# Stepwise mutation of a minibinder against a Flavobacteriia CSD domain-containing protein

The target is a CSD domain-containing protein from Flavobacteriia.

Target sequence: MLQNTIFVKKLLGIELGVPKREKEEIDTIMTGFISFFDTSKGFGFIMDEGGEKIFVHQSNITGEPLERSKVQFEKEKEPKGWVAFRVKII

Starting binder sequence: MERLIRLAEALIEYFEYGVDAERYLDHRIRTFRDVLRELNEAIEEMRDRDPEMYRRLLRARRRLLRAYRRFLREVAEARRREARAANQ

Folding the sequences together gives this model.
């Protein structure tokens, strides 16, 4: 029985580093609210739960993007920040 | 007039924040043109009616023009990088 190897891995935790997410699937759905939107210009920003500002184009929004509306969305990394897509008013 | 200033501020962020310089390029240029026109009209309207708002609108226009010029430089730089990469 290789108890030393298993015990050392359990003791170090961080080297095995994996167990922290064993019951949780990756969740790409984010929540936040619309901090600004102009319908005539077709763009705005979402403030996510972490306080990060995320750009959104009107074409990626389902529903009416009113200021302060709560949203669910996904975000994509850009060179200088984040862009939202699949934005839903909730 | 307050809403127009907020729109100009948001457009400055749209030029500076997040989005790749060439993504939504046409939309950003059209939006800039429209917002600049609205600012110019509001500036003329407020010139003799509201000195405080007049100065705020001038400041917003100046900041927007600077952000637009910087954005155009970023687009030109991005295109030069793409040209170099294509030659590799």

All structures and effects on binding described here come from computational prediction, not from laboratory measurement.

Step 1. The R3G/E38K variant shows a large loss in predicted binding relative to the starting design. Binder Arg3, in helix 1, forms a salt bridge with target Asp38 that glycine cannot keep. In helix 2, binder Glu38 pairs with target Lys41, and the lysine replacing it brings like charges together. Either change could account for the loss.

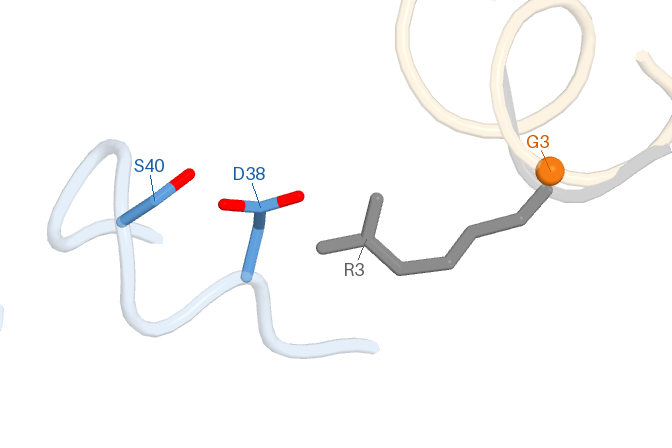
R3G near target Asp38 and Ser40, with the old side chain in gray, the new one in orange and target residues in blue. These views use one predicted model apiece and draw its polar contacts as dashes; the discussion ignores those that don't recur across predictions.

Step 2. With R3I/L11A, the modelled hold on the target loosens sharply. Isoleucine has no charge to offer target Asp38, and alanine is much smaller than binder Leu11, which rests against target Phe43 from helix 1. The variant cannot be placed reliably on the target, so its contacts are unknown.

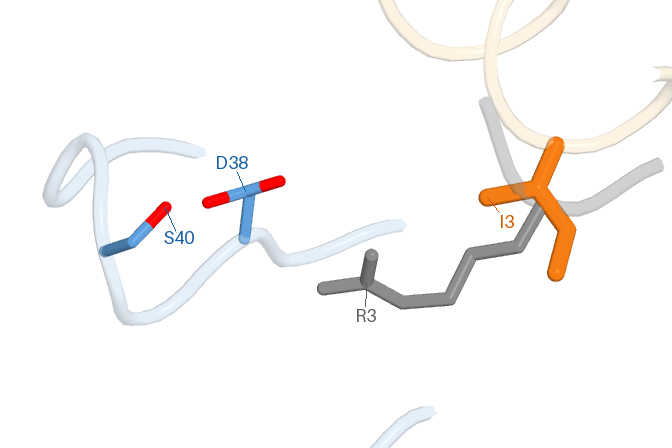
R3I near target Asp38 and Ser40.

Step 3. Following T31S, the target is expected to be bound far worse than by the starting design. Binder Thr31, in helix 2, lies against target Lys41 and Phe43, whereas serine only grazes Lys41. The missing methyl group probably supplies useful nonpolar contact with the lysine's carbon chain and the aromatic ring.

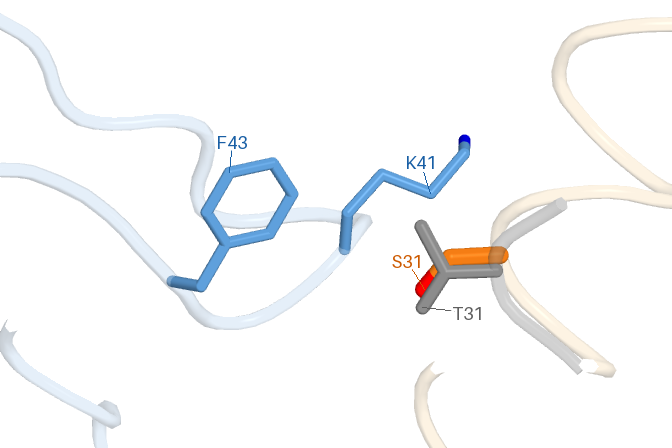
T31S with target Lys41 and Phe43.

Step 4. Per the model, A10V/D20E greatly impairs recognition of the target. In binder helix 1, Val10 keeps the alanine's contacts with target Phe36 and Phe43 and also reaches Phe45. In the binder loop after that helix, Asp20 has a backbone hydrogen bond to target Glu78. Glu20 loses it, touches target Pro79 and puts its negative charge near Glu78. Repulsion is a plausible cause, although the valine is not tested separately.

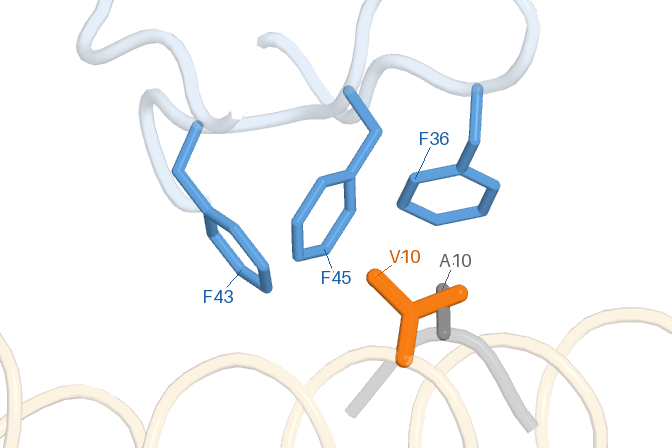
A10V with target Phe36, Phe43 and Phe45.

Step 5. A10N/A21L yields a stronger predicted binder and is carried forward as the best design so far. Binder Asn10 touches target Phe45 as well as Phe36 and Phe43, while loop position 21 makes no steady contact as either alanine or leucine. Elsewhere, binder Arg6 gains a hydrogen bond to the backbone of target Ser35, and binder Arg23 loses its salt bridge with target Glu76. The Phe45 and Ser35 contacts also appear in step 4, so they do not explain the gain alone.

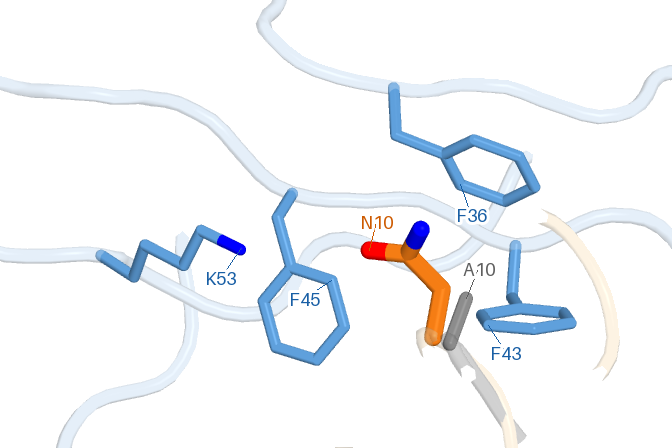
A10N with target Phe36, Phe43, Phe45 and Lys53.

Step 6. For R23D/D34T, computed binding falls far below that of the best design so far. Arg23, in the binder loop, pairs with target Glu78, while binder Asp34 in helix 2 only brushes target Lys41. No reliable binding geometry emerges for the variant. Aspartate at 23 may be repelled by Glu78, but the loss of negative charge near Lys41 could also contribute.

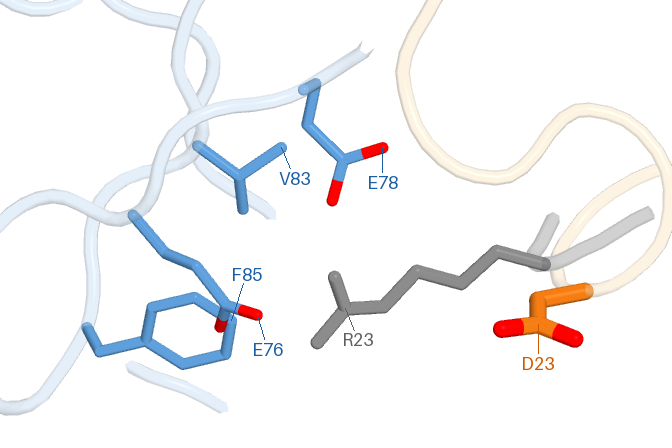
R23D with target Glu76, Glu78, Val83 and Phe85, the variant overlaid on the earlier design's pose.

Step 7. With Y24L/H27N, the predicted grip weakens greatly. Binder Tyr24, in the loop, lies against target Phe55 and His57. Binder His27, in helix 2, contacts target Phe43 and His57 and hydrogen bonds to the backbone of Lys41. The variant's position on the target is uncertain, but removing both rings probably sacrifices a good fit to this aromatic surface.

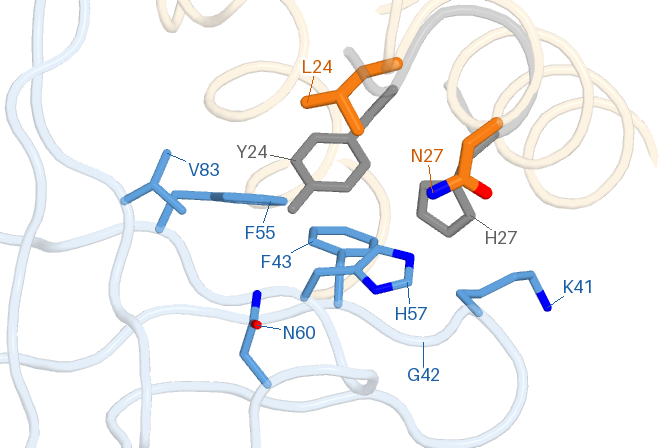
Y24L/H27N with target Lys41, Phe43, Phe55 and His57, the variant overlaid on the earlier design's pose.

Step 8. After D20G/T31I, the target is expected to be bound better, and this variant becomes the best design so far. Binder Gly20 keeps the backbone hydrogen bond to target Glu78 without bringing an acid near it. Binder Ile31 covers target Lys41 and Phe43, where threonine in the preceding design reaches only Lys41. Both changes may help, despite the loss of contacts from binder Tyr17 to target Phe45 and from binder His27 to target Phe43.

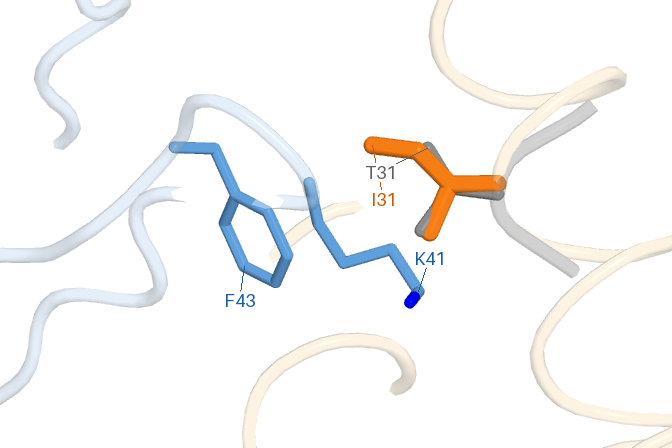
T31I with target Lys41 and Phe43.

Step 9. According to the model, Y14W impairs recognition of the target. Tryptophan in binder helix 1 contacts target Phe43 and Phe55, just as tyrosine does. Binder His27 gains contact with target Gly42 and a hydrogen bond to target His57, but binder Gly20 loses its bond to target Glu78. The larger ring seems to shift its neighbours without reaching new partners itself.

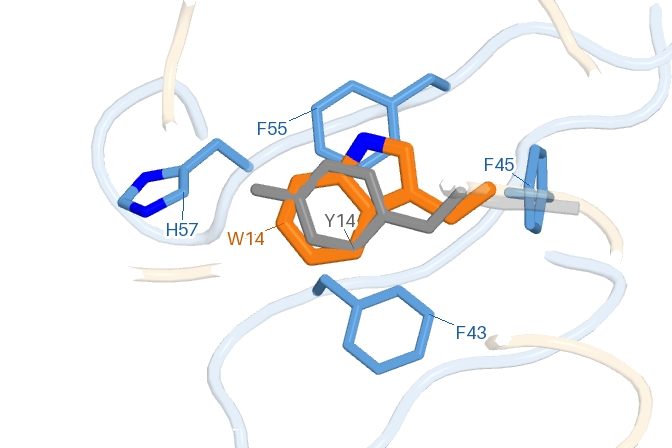
Y14W with target Phe43, Phe45, Phe55 and His57.

Step 10. N10A gives an about equally good binder in the prediction, and Asn10 is retained. Alanine gives up target Phe45 but still touches Phe36 and Phe43. The extra reach therefore appears to matter little here, which hints that binder Leu21 contributes to the gain in step 5.

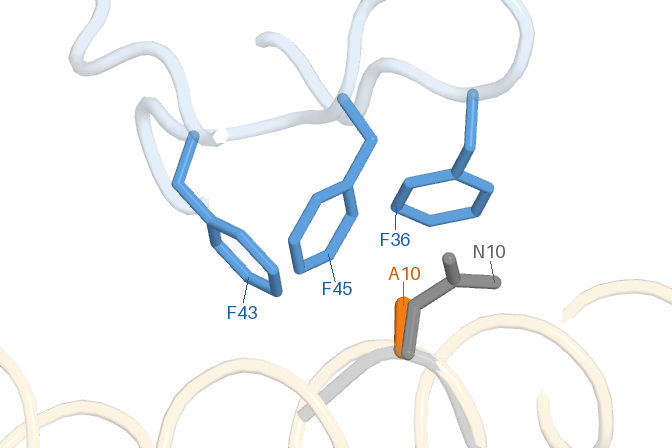
N10A with target Phe36, Phe43 and Phe45.

Step 11. Predicted binding of the R23K variant is roughly at parity with the best design so far, which keeps Arg23. In that design, this binder arginine forms salt bridges with target Glu76 and Glu78. Lysine makes no steady contact, and the bond from binder Gly20 to target Glu78 also disappears. These bridges seem dispensable, at least while the position stays positively charged.

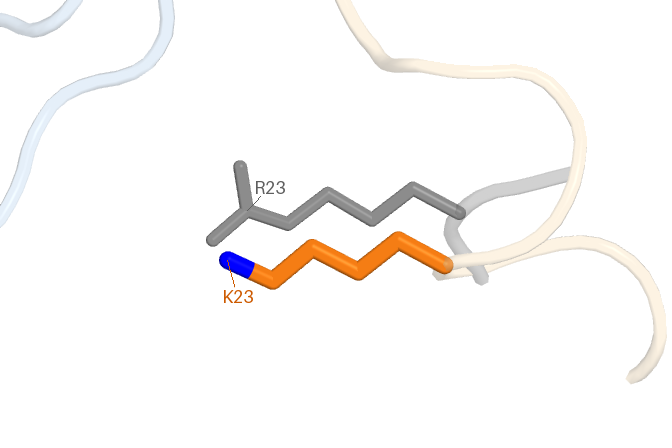
R23K, with the old binder overlaid on the new pose and no target residue close enough to draw.

Step 12. With Y14W/I31S, the computed hold on the target loosens. Binder Trp14 again meets target Phe43 and Phe55, while binder Ser31 leaves Phe43 and only skims target Lys41. This echoes step 3, but Y14W is unfavorable alone, so the serine's share of the loss is unclear.

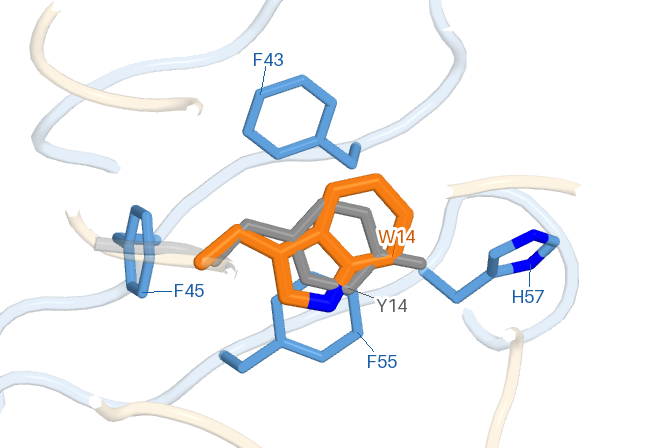
Y14W with target Phe43, Phe45, Phe55 and His57.

Step 13. Following R6W/D34E, the target is predicted to be bound about as well as before, and the pair is not adopted. Arg6, in binder helix 1, hydrogen bonds to the backbone of target Ser35, contacts Phe36 and pairs with Glu67. Tryptophan lies against the same residues without the polar bonds. Binder Glu34, longer than aspartate, forms a salt bridge with target Lys41. The mutations may each be neutral or may offset one another.

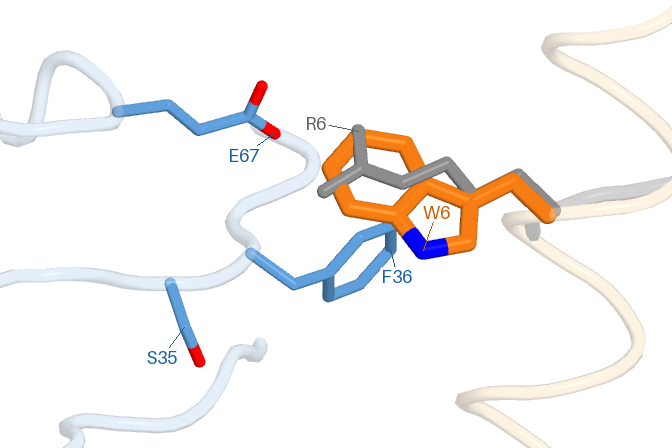
R6W with target Ser35, Phe36 and Glu67.

Step 14. Per the model, G20D weakens recognition of the target. Binder Asp20 keeps the backbone hydrogen bond to target Glu78 but restores a negative charge beside it. This reversal shows that glycine contributes to the best design so far. With step 4, it suggests that repulsion disfavors acids here, although glycine's flexibility may also help.

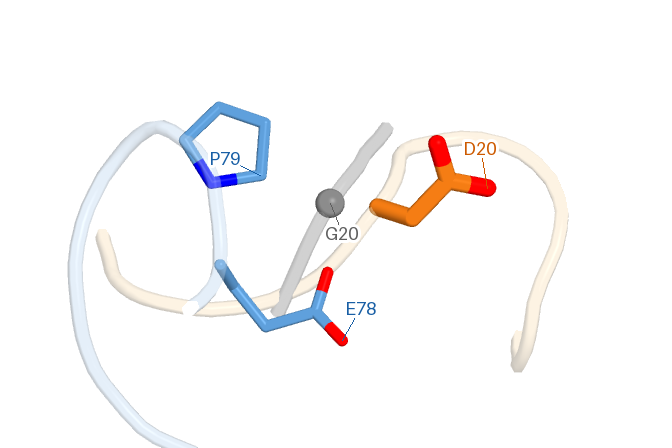
G20D with target Glu78 and Pro79.

Step 15. N10K/L11F produces a weaker predicted binder. Binder Lys10 touches target Phe36, Phe43 and Phe45 as asparagine does, and binder Phe11 takes over the leucine's contact with Phe43. The unchanged partners do not explain the loss. Added bulk, or a charge against the aromatic rings, may fit poorly.

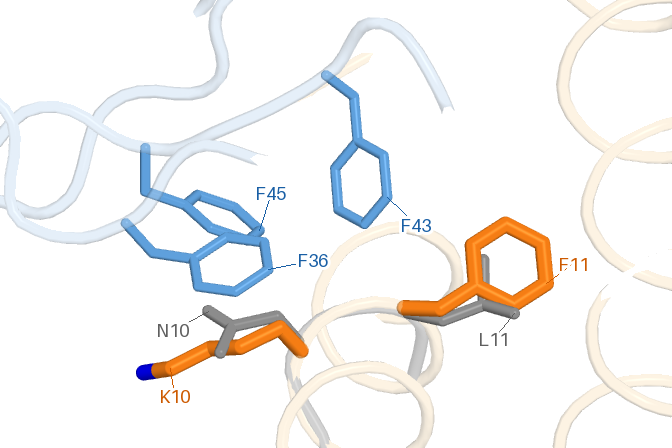
N10K/L11F with target Phe36, Phe43 and Phe45.

Step 16. The G18W variant loses predicted binding relative to the best design so far. Gly18, in the binder loop, lightly touches target Glu78 and the stretch from Lys80 to Val83. Tryptophan merely grazes Glu78, Pro79 and Lys80, and binder Gly20 loses its hydrogen bond to Glu78. The loop may need glycine's small size or backbone freedom to approach closely.

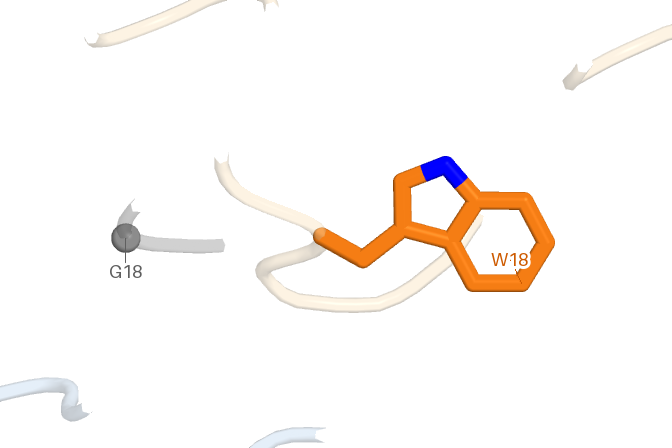
G18W, with the old binder overlaid on the new pose and no target residue close enough to draw.

Step 17. With F15L, the modelled hold tightens, and the variant becomes the best design so far. Position 15, in binder helix 1, has no steady target contact before or after. Nearby binder Tyr17, however, leaves target Lys53 for Phe55 and Trp82 and hydrogen bonds to the Trp82 backbone. Binder Val19 loses contact with target Phe55, and binder Gly20 loses its bond to target Glu78. The benefit is probably indirect, with the smaller leucine letting this segment settle differently.

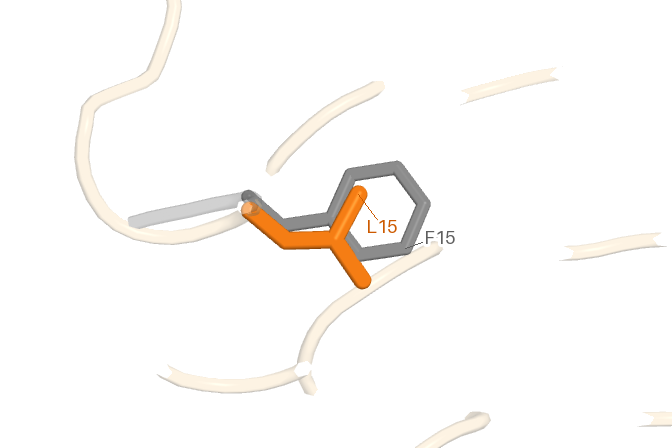
F15L, with the old binder overlaid on the new pose and no target residue close enough to draw.

Step 18. After L21N/E22P, the target is expected to be bound far worse. Binder Leu21 by now sits against target Phe55, Glu78 and Val83, whereas asparagine makes only slight contact with Glu78. Binder position 22 has no steady contact in either form. Lost hydrophobic packing is a likely cause, though proline could also distort the loop.

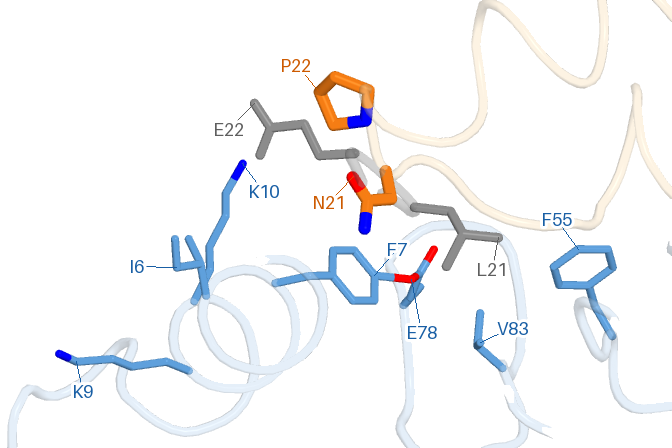
L21N/E22P with nearby target residues, including Phe55, Glu78 and Val83.

Step 19. In the model, L21I/E82D leaves recognition of the target about the same, and it is not carried forward. Binder Ile21 keeps target Phe55 and Glu78 but does not reach Val83. Binder position 82, in helix 3, makes no steady contact with either acid. A similar hydrophobic side chain thus appears sufficient at 21.

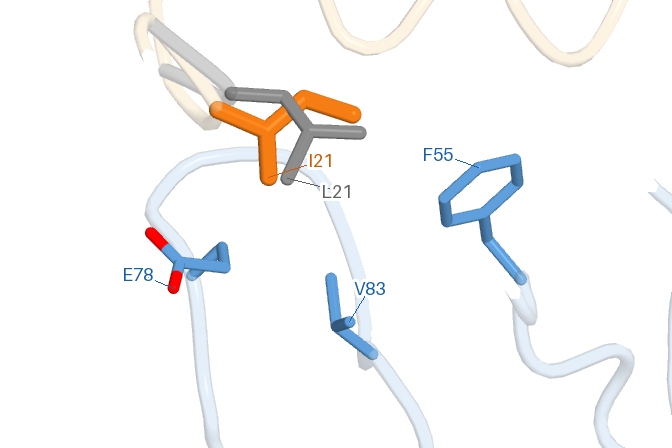
L21I with target Phe55, Glu78 and Val83.

The best design overall comes from step 17 and carries A10N/F15L/D20G/A21L/T31I. Its interface is modelled with confidence, and its predicted binding is far better than that of the starting design.

Final binder sequence: MERLIRLAENLIEYLEYGVGLERYLDHRIRIFRDVLRELNEAIEEMRDRDPEMYRRLLRARRRLLRAYRRFLREVAEARRREARAANQ

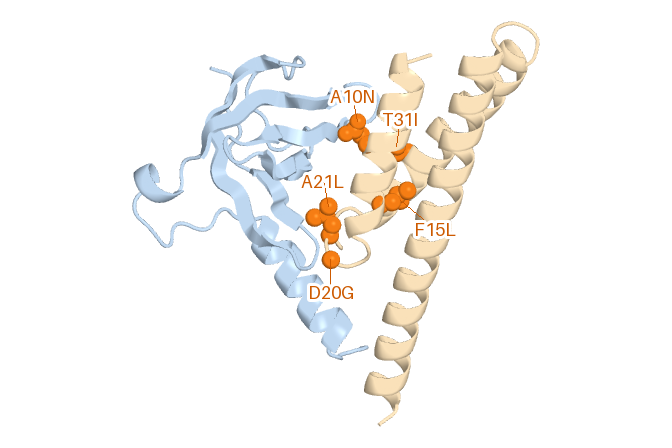
The final complex, with the target in pale blue, the binder in pale orange and side chains that differ from the start as orange spheres.

The predictions favor a binder that covers the aromatic residues on the target's strands with closely fitting side chains. Binder Leu7 and a small residue at 10, alanine or asparagine, meet target Phe36 and Phe43. Tyrosine is preferred to tryptophan at binder position 14, over target Phe43 and Phe55. Position 31 favors threonine or isoleucine over serine against target Lys41 and Phe43, and position 21 suits leucine or isoleucine against target Phe55. The rings of binder Tyr24 and His27, beside target His57, appear important at least as a pair. Leucine at binder position 15 seems to help binder Tyr17 reach target Trp82.

Around this patch, the favored design matches the target's charges: binder Arg3 with target Asp38, binder Glu38 with target Lys41, binder Glu13 with target Lys53 and binder Glu74 with target Lys80. These pairs are not tested singly, and the salt bridges of binder Arg6 and Arg23 appear replaceable. In the binder loop, the predictions favor glycine at 18 and 20. They count against acids near target Glu78, added bulk at binder positions 14 and 18, and, less certainly, a positive charge beside target Lys41 or a polar residue at binder position 21.